Designing a nanobody against bacterial thioredoxin

A tryptophan sits in a loop of bacterial thioredoxin, just ahead of the cysteine pair this protein uses to reduce disulfides. Its broad indole ring is the landmark of the site addressed here by a nanobody, a single antibody domain. All structures and changes in binding below are predictions, with nothing measured.

Target sequence: MSVHETSDATFEQDTATGVALIDFWATWCGPCRMQSPVVEALDQEMGEQVGFHKLDVDANPNVAEQFQIMSIPTLMITKDGQVVDQLIGYHSKEQVAQLLKQYL

Starting nanobody: QVQLVESGGGLVQAGDSLRLSCAASGRTDSVEAMGWFRQAPGKERERVASILVYDGSTDYADSVKGRFTISRDNAKRTLYLQMNTLKPEDTAVYYCAARDYSLRPYWGQGTQVTVSS

Predicted structure:
Amino acid sequence: MSVHETSDATFEQDTATGVALIDFWATWCGPCRMQSPVVEALDQEMGEQVGFHKLDVDANPNVAEQFQIMSIPTLMITKDGQVVDQLIGYHSKEQVAQLLKQYL
Amino acid sequence: QVQLVESGGGLVQAGDSLRLSCAASGRTDSVEAMGWFRQAPGKERERVASILVYDGSTDYADSVKGRFTISRDNAKRTLYLQMNTLKPEDTAVYYCAARDYSLRPYWGQGTQVTVSS
């Protein structure tokens, strides 16, 4: 499965239940280009256990501001709609996988 | 803080060319991407073209591919947008933007481009 887009309009529903990871990114962001393949790989490995989403912060200003996302890329982890962790900057597949397993 | 100043806008006829310039100053050492955006009246601002500082890779909106070219000069403090074969639908305020790792880009004040038929 590919990483699903979420938006200001759909974010609450997309993250309401279970463990989710949200990739806050922008199209013209070099470090985001390095993070995206990691998130795609994690979705292929763990996508049945974790809901993987991406949110374009240039097109969707409200969620990023609501959760005080101050830089990109940032990965945010929610469990049952509640933020449980944030990873600021680039992180490896192994780092992210290990952290996600703590919340499953 | 990064300051961006656009120039080169104006009134032209369909089919003409125009070159926009953007001078960047201030704390430009952390800038990792630059781009041109545009906003027509009553429309949302849209990305026209972007360039990554690290490797020089470019990306373009489909509506301008083959007609517009983004570039930076050798001193890497000026961003350009070469606009060829201009159409009335290219009429907009064009903004220069720069991004470091912060959530929001730095924006210029904009320059008007008007293309008459």

Numbering runs sequentially along each chain rather than following an antibody scheme. At the start, the binder's Ala33, Phe37, Arg47, Ser50, Ala97, Arg99 and Pro105 surround the target's Trp28. The binder's CDR1 and CDR2 loops meet the helix beginning at target Gly30, while CDR3 reaches target Asp58, Met70 and Ile72. Each round makes substitutions in the current lead, the best binder so far, and is judged against it.

What happens when the starting design takes M34K in CDR1, with A98F and P105Y in CDR3?

Result: Predicted affinity is much lower, and the binder has no reliable placement. Its Pro105 originally rests against target Trp28, which its Met34 and Ala98 only graze. A new charge and two aromatic rings may disturb the surface that receives the indole. The starting design remains the current lead.

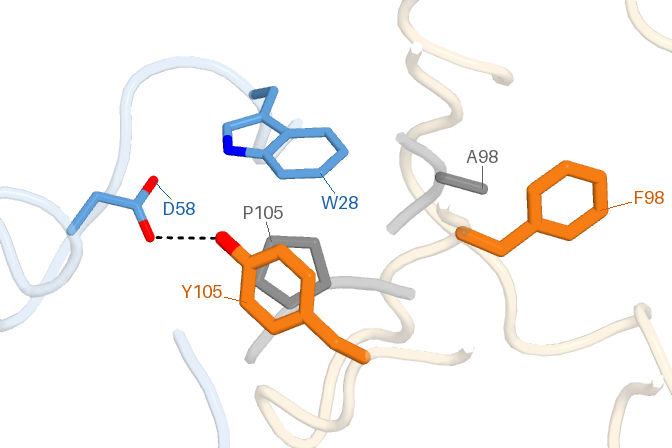
P105Y and A98F near target Trp28 and Asp58, with old side chains gray, new ones orange and target residues blue. The close-ups each come from a single predicted structure, whose polar contacts are dashed; the description keeps to bonds found in a majority of the models.

How does the binder fare with A33V, L103G and P105G?

Result: It falls far behind in predicted affinity, with an uncertain pose. In the current lead, Ala33 and Pro105 touch target Trp28, while Leu103 lies against target Val57, Ala64, Ile69 and Met70. The glycines remove hydrophobic surface and probably loosen CDR3.

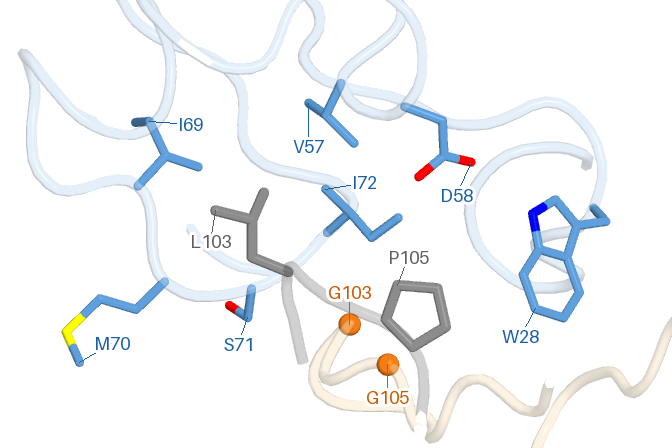
L103G and P105G laid onto the earlier pose, near target Trp28, Val57, Ile69 and Met70.

What about A97V and S102F, both in CDR3?

Result: Predicted affinity drops sharply. Binder Ala97 normally meets target Trp28, and binder Ser102 skims target Met70, Ser71 and Ile72. Either larger side chain could crowd the interface, but no dependable pose emerges to show it.

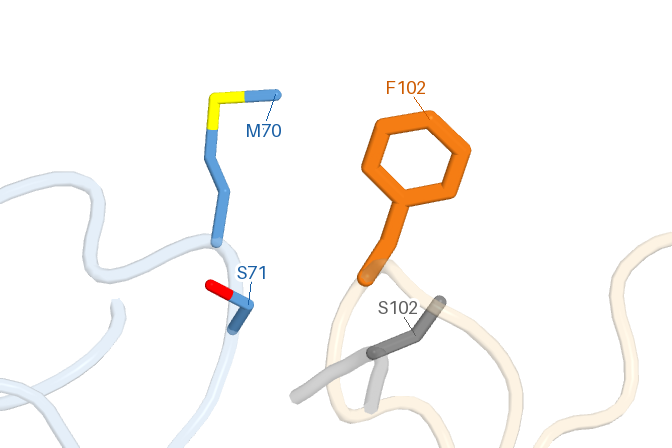
S102F beside target Met70 and Ser71.

Where do L52V, Y101F and P105V take the design?

Result: To a far lower predicted affinity, without a settled binding position. The substitutions shorten the binder's Leu52, which contacts target Gly30 and Arg33, remove its Tyr101 hydroxyl near target Pro31, and replace its proline beside target Trp28. Keeping a similar chemical character evidently need not preserve the modelled fit.

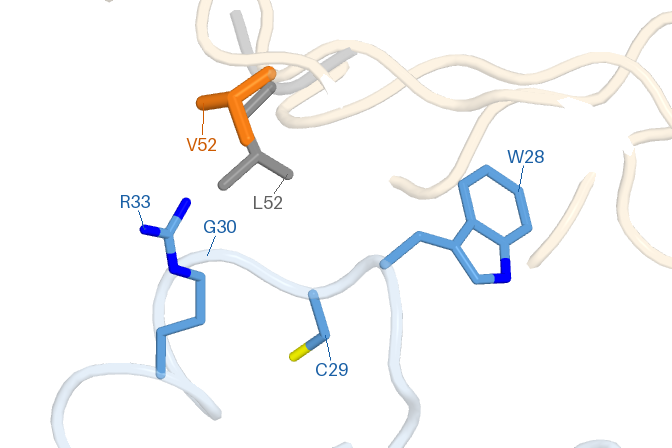
L52V laid onto the earlier pose, near target Trp28, Gly30 and Arg33.

What follows from E32D in CDR1 and Y101G in CDR3?

Result: Predicted affinity is much higher, and this becomes the current lead. Binder Asp32 keeps the glutamate's hydrogen bond to the backbone of target Gly30 and its contact with Pro31, but leaves Cys29. Binder Gly101 gives up the tyrosine's contact with target Pro31 while retaining the backbone hydrogen bond to target Ile72. Binder Ser50 also eases away from target Trp28.

Lost contacts alone do not explain a gain. Perhaps smaller residues let the loops settle with less strain, and a shorter acid has less motion to surrender on binding. Neither substitution can be credited separately.

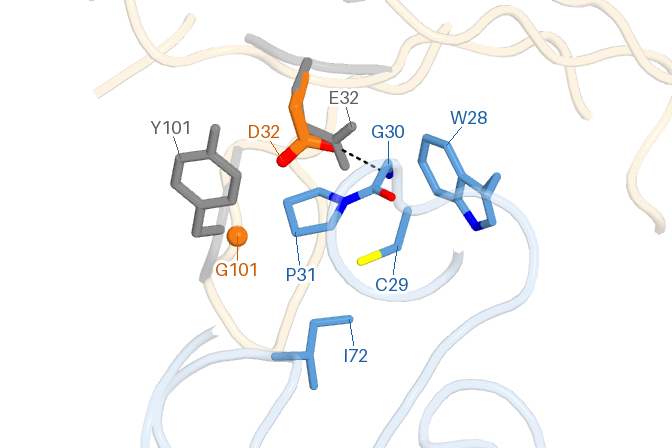
E32D and Y101G near target Cys29, Gly30, Pro31 and Ile72.

How do L52W and G101S compare with that design?

Result: They bring a steep fall in predicted affinity. Binder Trp52 touches target Trp28, Cys29, Gly30 and Arg33, just as leucine does in the current lead, and binder Ser101 keeps the backbone bond to target Ile72. Elsewhere, binder Tyr54 leaves target Gly30 and binder Arg99 reaches target Cys29. These small shifts leave the size of the loss unexplained.

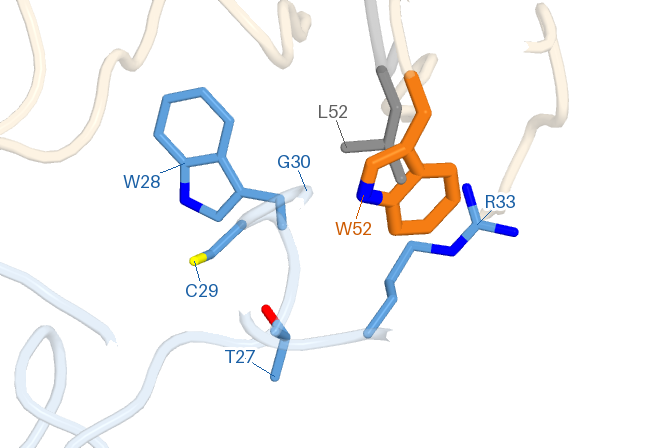
L52W near target Trp28, Cys29, Gly30 and Arg33.

What is the effect of D32M, Y54F and G101L?

Result: The variant's predicted affinity is far lower. Binder Met32 still touches target Pro31, but cannot accept the hydrogen bond from Gly30 as aspartate does. Binder Leu101 adds contact with target Pro31, while binder Phe54 slips off target Gly30 and binder Leu52 loses target Gly30 and Arg33. The added hydrophobic contact seems a poor trade for this grip on the helix.

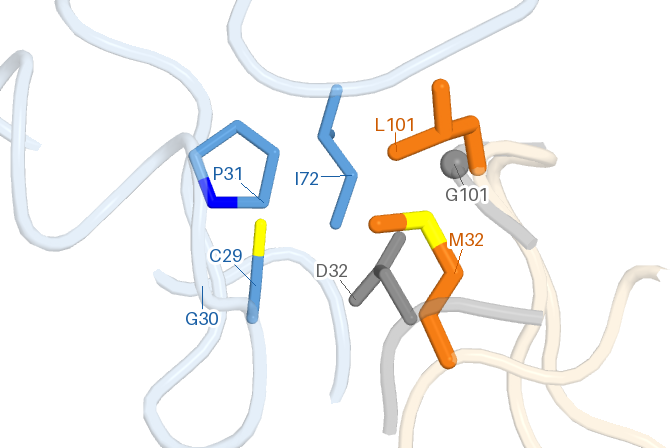
G101L and D32M near target Gly30, Pro31 and Ile72.

What do M34A and P105I do?

Result: They lower predicted affinity greatly. Binder Ala34 remains marginal to target Trp28, and binder Ile105 touches the ring as proline does. Farther away, binder Asp32 loses its bond to target Gly30, binder Arg104 loses a salt bridge that the current lead makes with target Glu65, and binder Leu103 trades target Ala64 for Ser71. This suggests that the replaced residues help hold the loops in position.

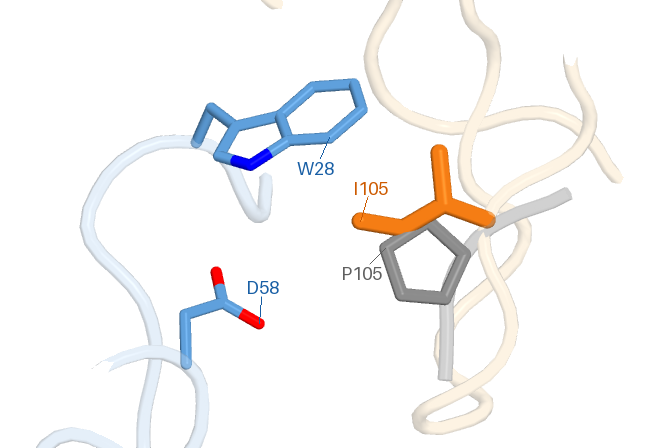
P105I near target Trp28 and Asp58.

How does the pairing of D32Y and P105R turn out?

Result: Predicted affinity is much lower, and the complex cannot be modelled with confidence. Tyrosine replaces the binder's short acceptor for target Gly30, and a long, charged arginine replaces its compact ring against target Trp28. Either could upset the fit.

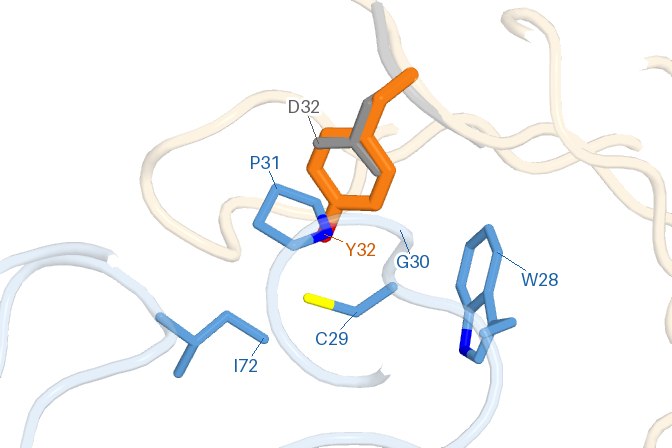
D32Y laid onto the earlier pose, near target Cys29, Gly30 and Pro31.

What comes of D32R, L52K and S57M?

Result: A large drop in predicted affinity, with no trustworthy pose. Binder Asp32 and Leu52 ordinarily meet the helix at target Gly30, and binder Ser57 brushes target Arg33. New positive charges may be unwelcome near that arginine and the start of a helix, where backbone NH groups favor acceptors.

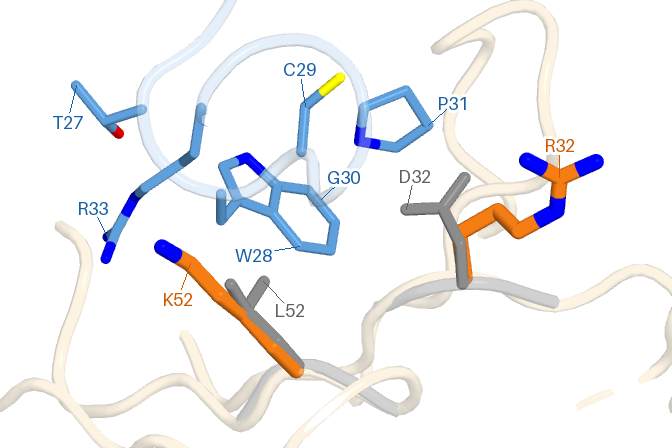
L52K and D32R laid onto the earlier pose, near target Gly30, Pro31 and Arg33.

And if the substitutions are D32F, S57D and A97V?

Result: Predicted affinity is far below the current lead's. Binder Asp57 gains a salt bridge with target Arg33, and binder Val97 still contacts target Trp28. However, binder Phe32 lies against target Cys29 and Pro31 without the hydrogen bond to Gly30, and binder Leu52 and Tyr54 also leave that glycine. The new charge pair apparently cannot make up for the other changes.

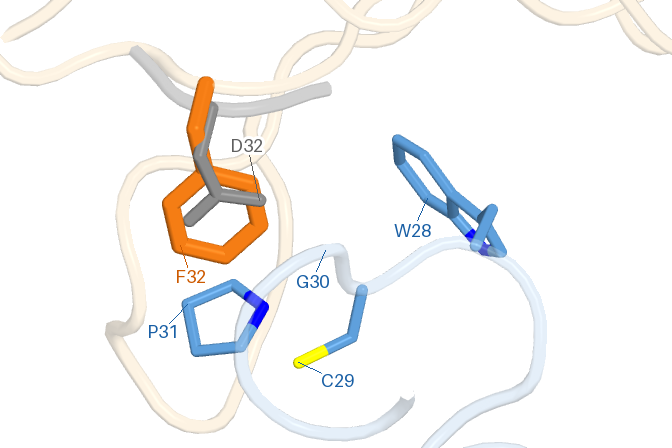
D32F near target Cys29, Gly30 and Pro31.

How does the design respond to G35R and L103P?

Result: Its predicted affinity falls heavily, and its placement becomes unclear. Arginine adds bulk where binder Gly35 lies at the edge of target Trp28. Proline removes the reach of binder Leu103 into the hydrophobic patch and, lacking a backbone NH, may break its hydrogen bond with target Met70.

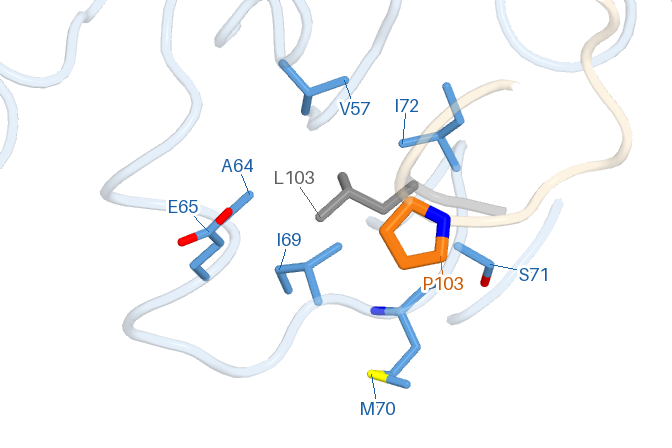
L103P laid onto the earlier pose, near target Val57, Ala64, Ile69 and Met70.

What about S50T, Y54F and S57Q, all in CDR2?

Result: Predicted affinity is higher, making this the current lead. With its extra methyl group, binder Thr50 rests against target Trp28, which serine only grazes. The longer binder Gln57 hydrogen-bonds to target Arg33, and binder Arg99 picks up target Cys29. Binder Phe54 loses the tyrosine's contact with target Gly30, as it does in the earlier variant carrying Y54F. The new contacts plausibly outweigh that loss, though the three substitutions share the credit.

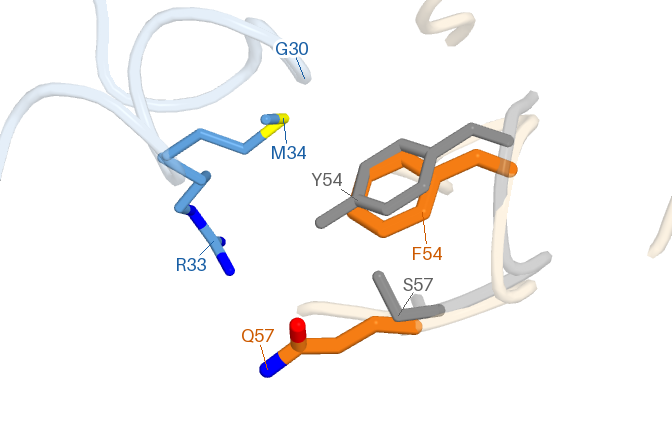
S57Q and Y54F near target Gly30, Arg33 and Met34.

What happens on adding D32Y, M34H and S102V?

Result: Predicted affinity ends up much lower. Binder Tyr32 touches target Cys29 and Pro31 but forfeits the hydrogen bond to Gly30. Binder His34 and Val102 stay peripheral, while binder Leu52 loses target Trp28 and binder Arg99 loses target Cys29. The ring at position 32 may be nudging its neighbors out of place.

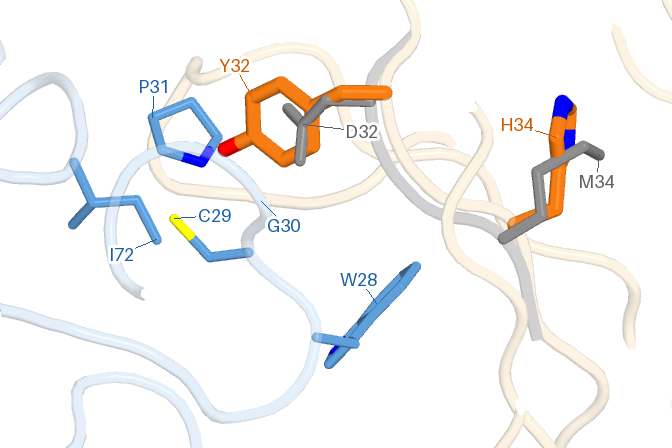
D32Y and M34H near target Trp28, Cys29, Gly30 and Pro31.

How do D32F and G101Y fare together?

Result: Far lower predicted affinity follows. Both binder rings contact target Pro31, Phe32 also reaches target Cys29, and the backbone bond to target Ile72 survives. Yet the hydrogen bond to target Gly30 disappears, as does binder Arg99's contact with target Cys29. Covering the proline seems to be worth less than what these substitutions give up.

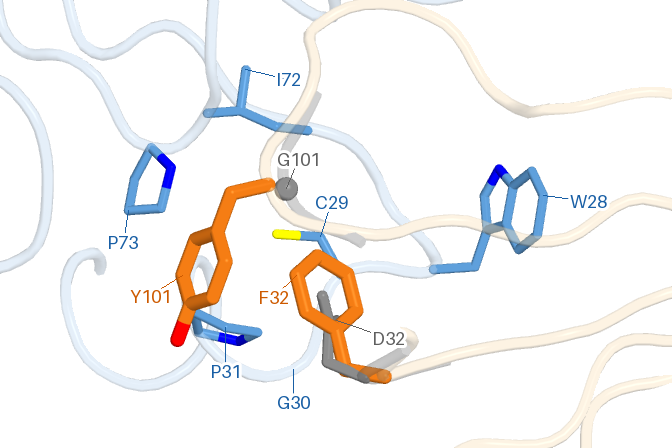
D32F and G101Y near target Cys29, Gly30, Pro31 and Ile72.

Where do D32Y, T50S and Q57R leave the binder?

Result: With much lower predicted affinity and a doubtful pose. The substitutions remove the binder's carboxylate at target Gly30 and its threonine methyl at target Trp28. They also exchange its hydrogen-bond partner for target Arg33 for a like charge, which probably repels.

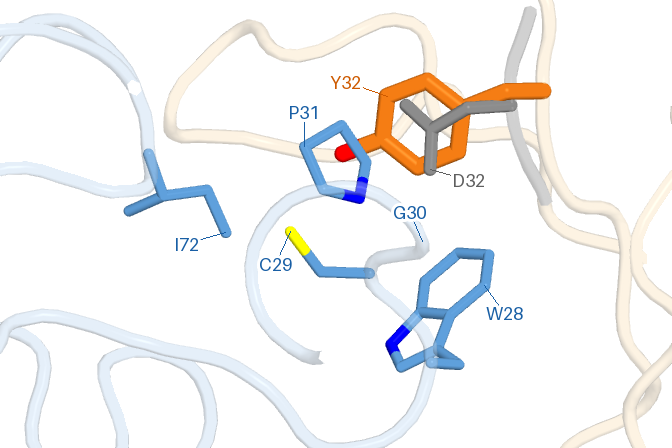
D32Y near target Cys29, Gly30 and Pro31.

What do G35I, T50N and R99F bring?

Result: Predicted affinity declines steeply, and no convincing complex forms in the model. Binder Arg99 normally touches target Trp28, Cys29 and Ile72 and forms a salt bridge with Asp58, a pairing phenylalanine cannot make. The binder's Ile35 and Asn50 may also crowd the target's indole.

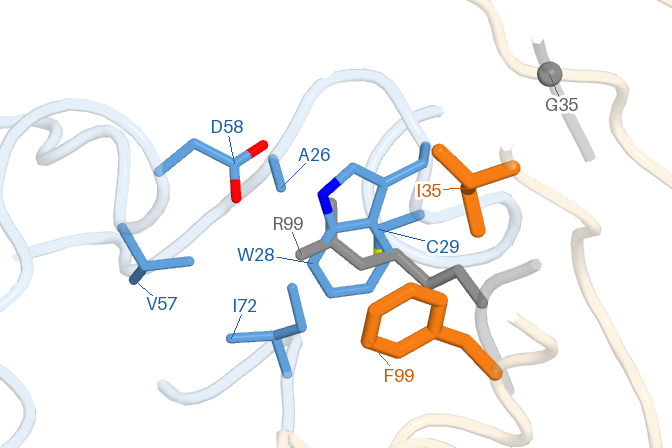
R99F and G35I near target Trp28, Cys29, Asp58 and Ile72.

What is the outcome of A33L, L52F and G101N?

Result: The binder loses a great deal of predicted affinity, and its orientation is unresolved. All three side chains grow, at binder positions 33 and 52 against target Trp28 and at position 101 beside target Ile72. Crowding is a plausible cause.

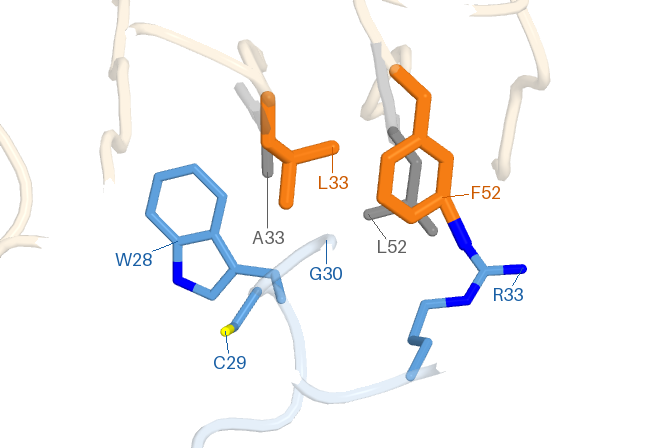
L52F and A33L near target Trp28, Gly30 and Arg33.

How about G35K with A97V?

Result: Predicted affinity is much lower, with no reliable docking position. Binder Gly35 borders target Trp28, and binder Ala97 touches it directly. Valine at 97 can still contact the ring, as seen earlier, so the long, charged lysine is a reasonable but unproven suspect.

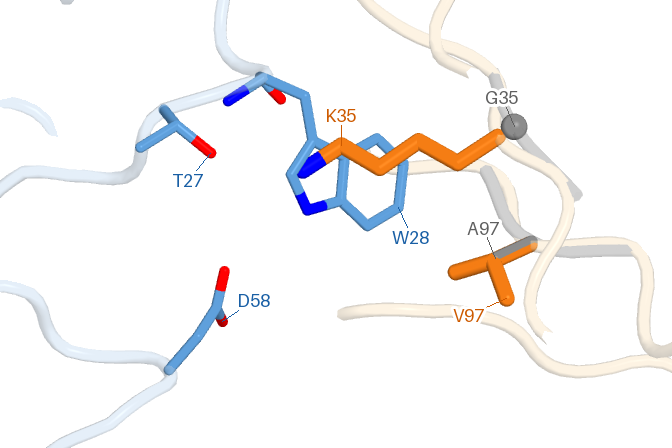
G35K and A97V laid onto the earlier pose, near target Thr27, Trp28 and Asp58.

The best design overall carries E32D, S50T, Y54F, S57Q and Y101G. Its predicted affinity is much higher than the starting design's, and its interface is modelled with confidence.

Final nanobody: QVQLVESGGGLVQAGDSLRLSCAASGRTDSVDAMGWFRQAPGKERERVATILVFDGQTDYADSVKGRFTISRDNAKRTLYLQMNTLKPEDTAVYYCAARDGSLRPYWGQGTQVTVSS

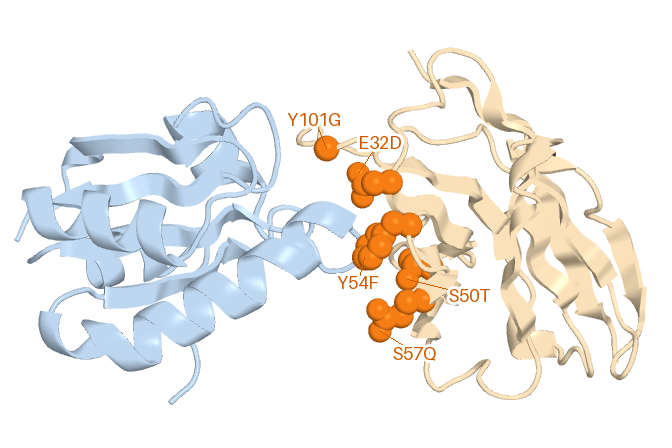
The whole final complex, with the target pale blue, the binder pale orange and side chains that differ from the start as orange spheres.

Because substitutions always come in groups, the preferences at single positions are inferences. The predictions favor a close-fitting cradle for target Trp28, built from the binder's small Ala33 and Ala97, its Thr50, its hydrophobic Phe37 and Leu52, and its compact Pro105, with Gly35 leaving room. At the adjoining helix, they favor a short acceptor, binder Asp32, for the backbone of target Gly30, and a polar side chain long enough to reach target Arg33, such as binder Gln57.

In CDR3, the favored design has Arg99 to pair with target Asp58, and Gly101 to bond to target Ile72 through backbone alone. Its Leu103 covers target Val57, Ala64 and Met70 while bonding to the Met70 backbone, and its Arg104 donates hydrogen bonds to the backbone of target Val57 and Pro61.

The predictions argue against aromatic or other large hydrophobic residues at binder position 32, side chains at 101, added bulk around target Trp28, positive charge near target Arg33, and replacing the binder's Leu103 or Pro105. They favor snug shape and well-placed hydrogen bonds over simply touching more of the target.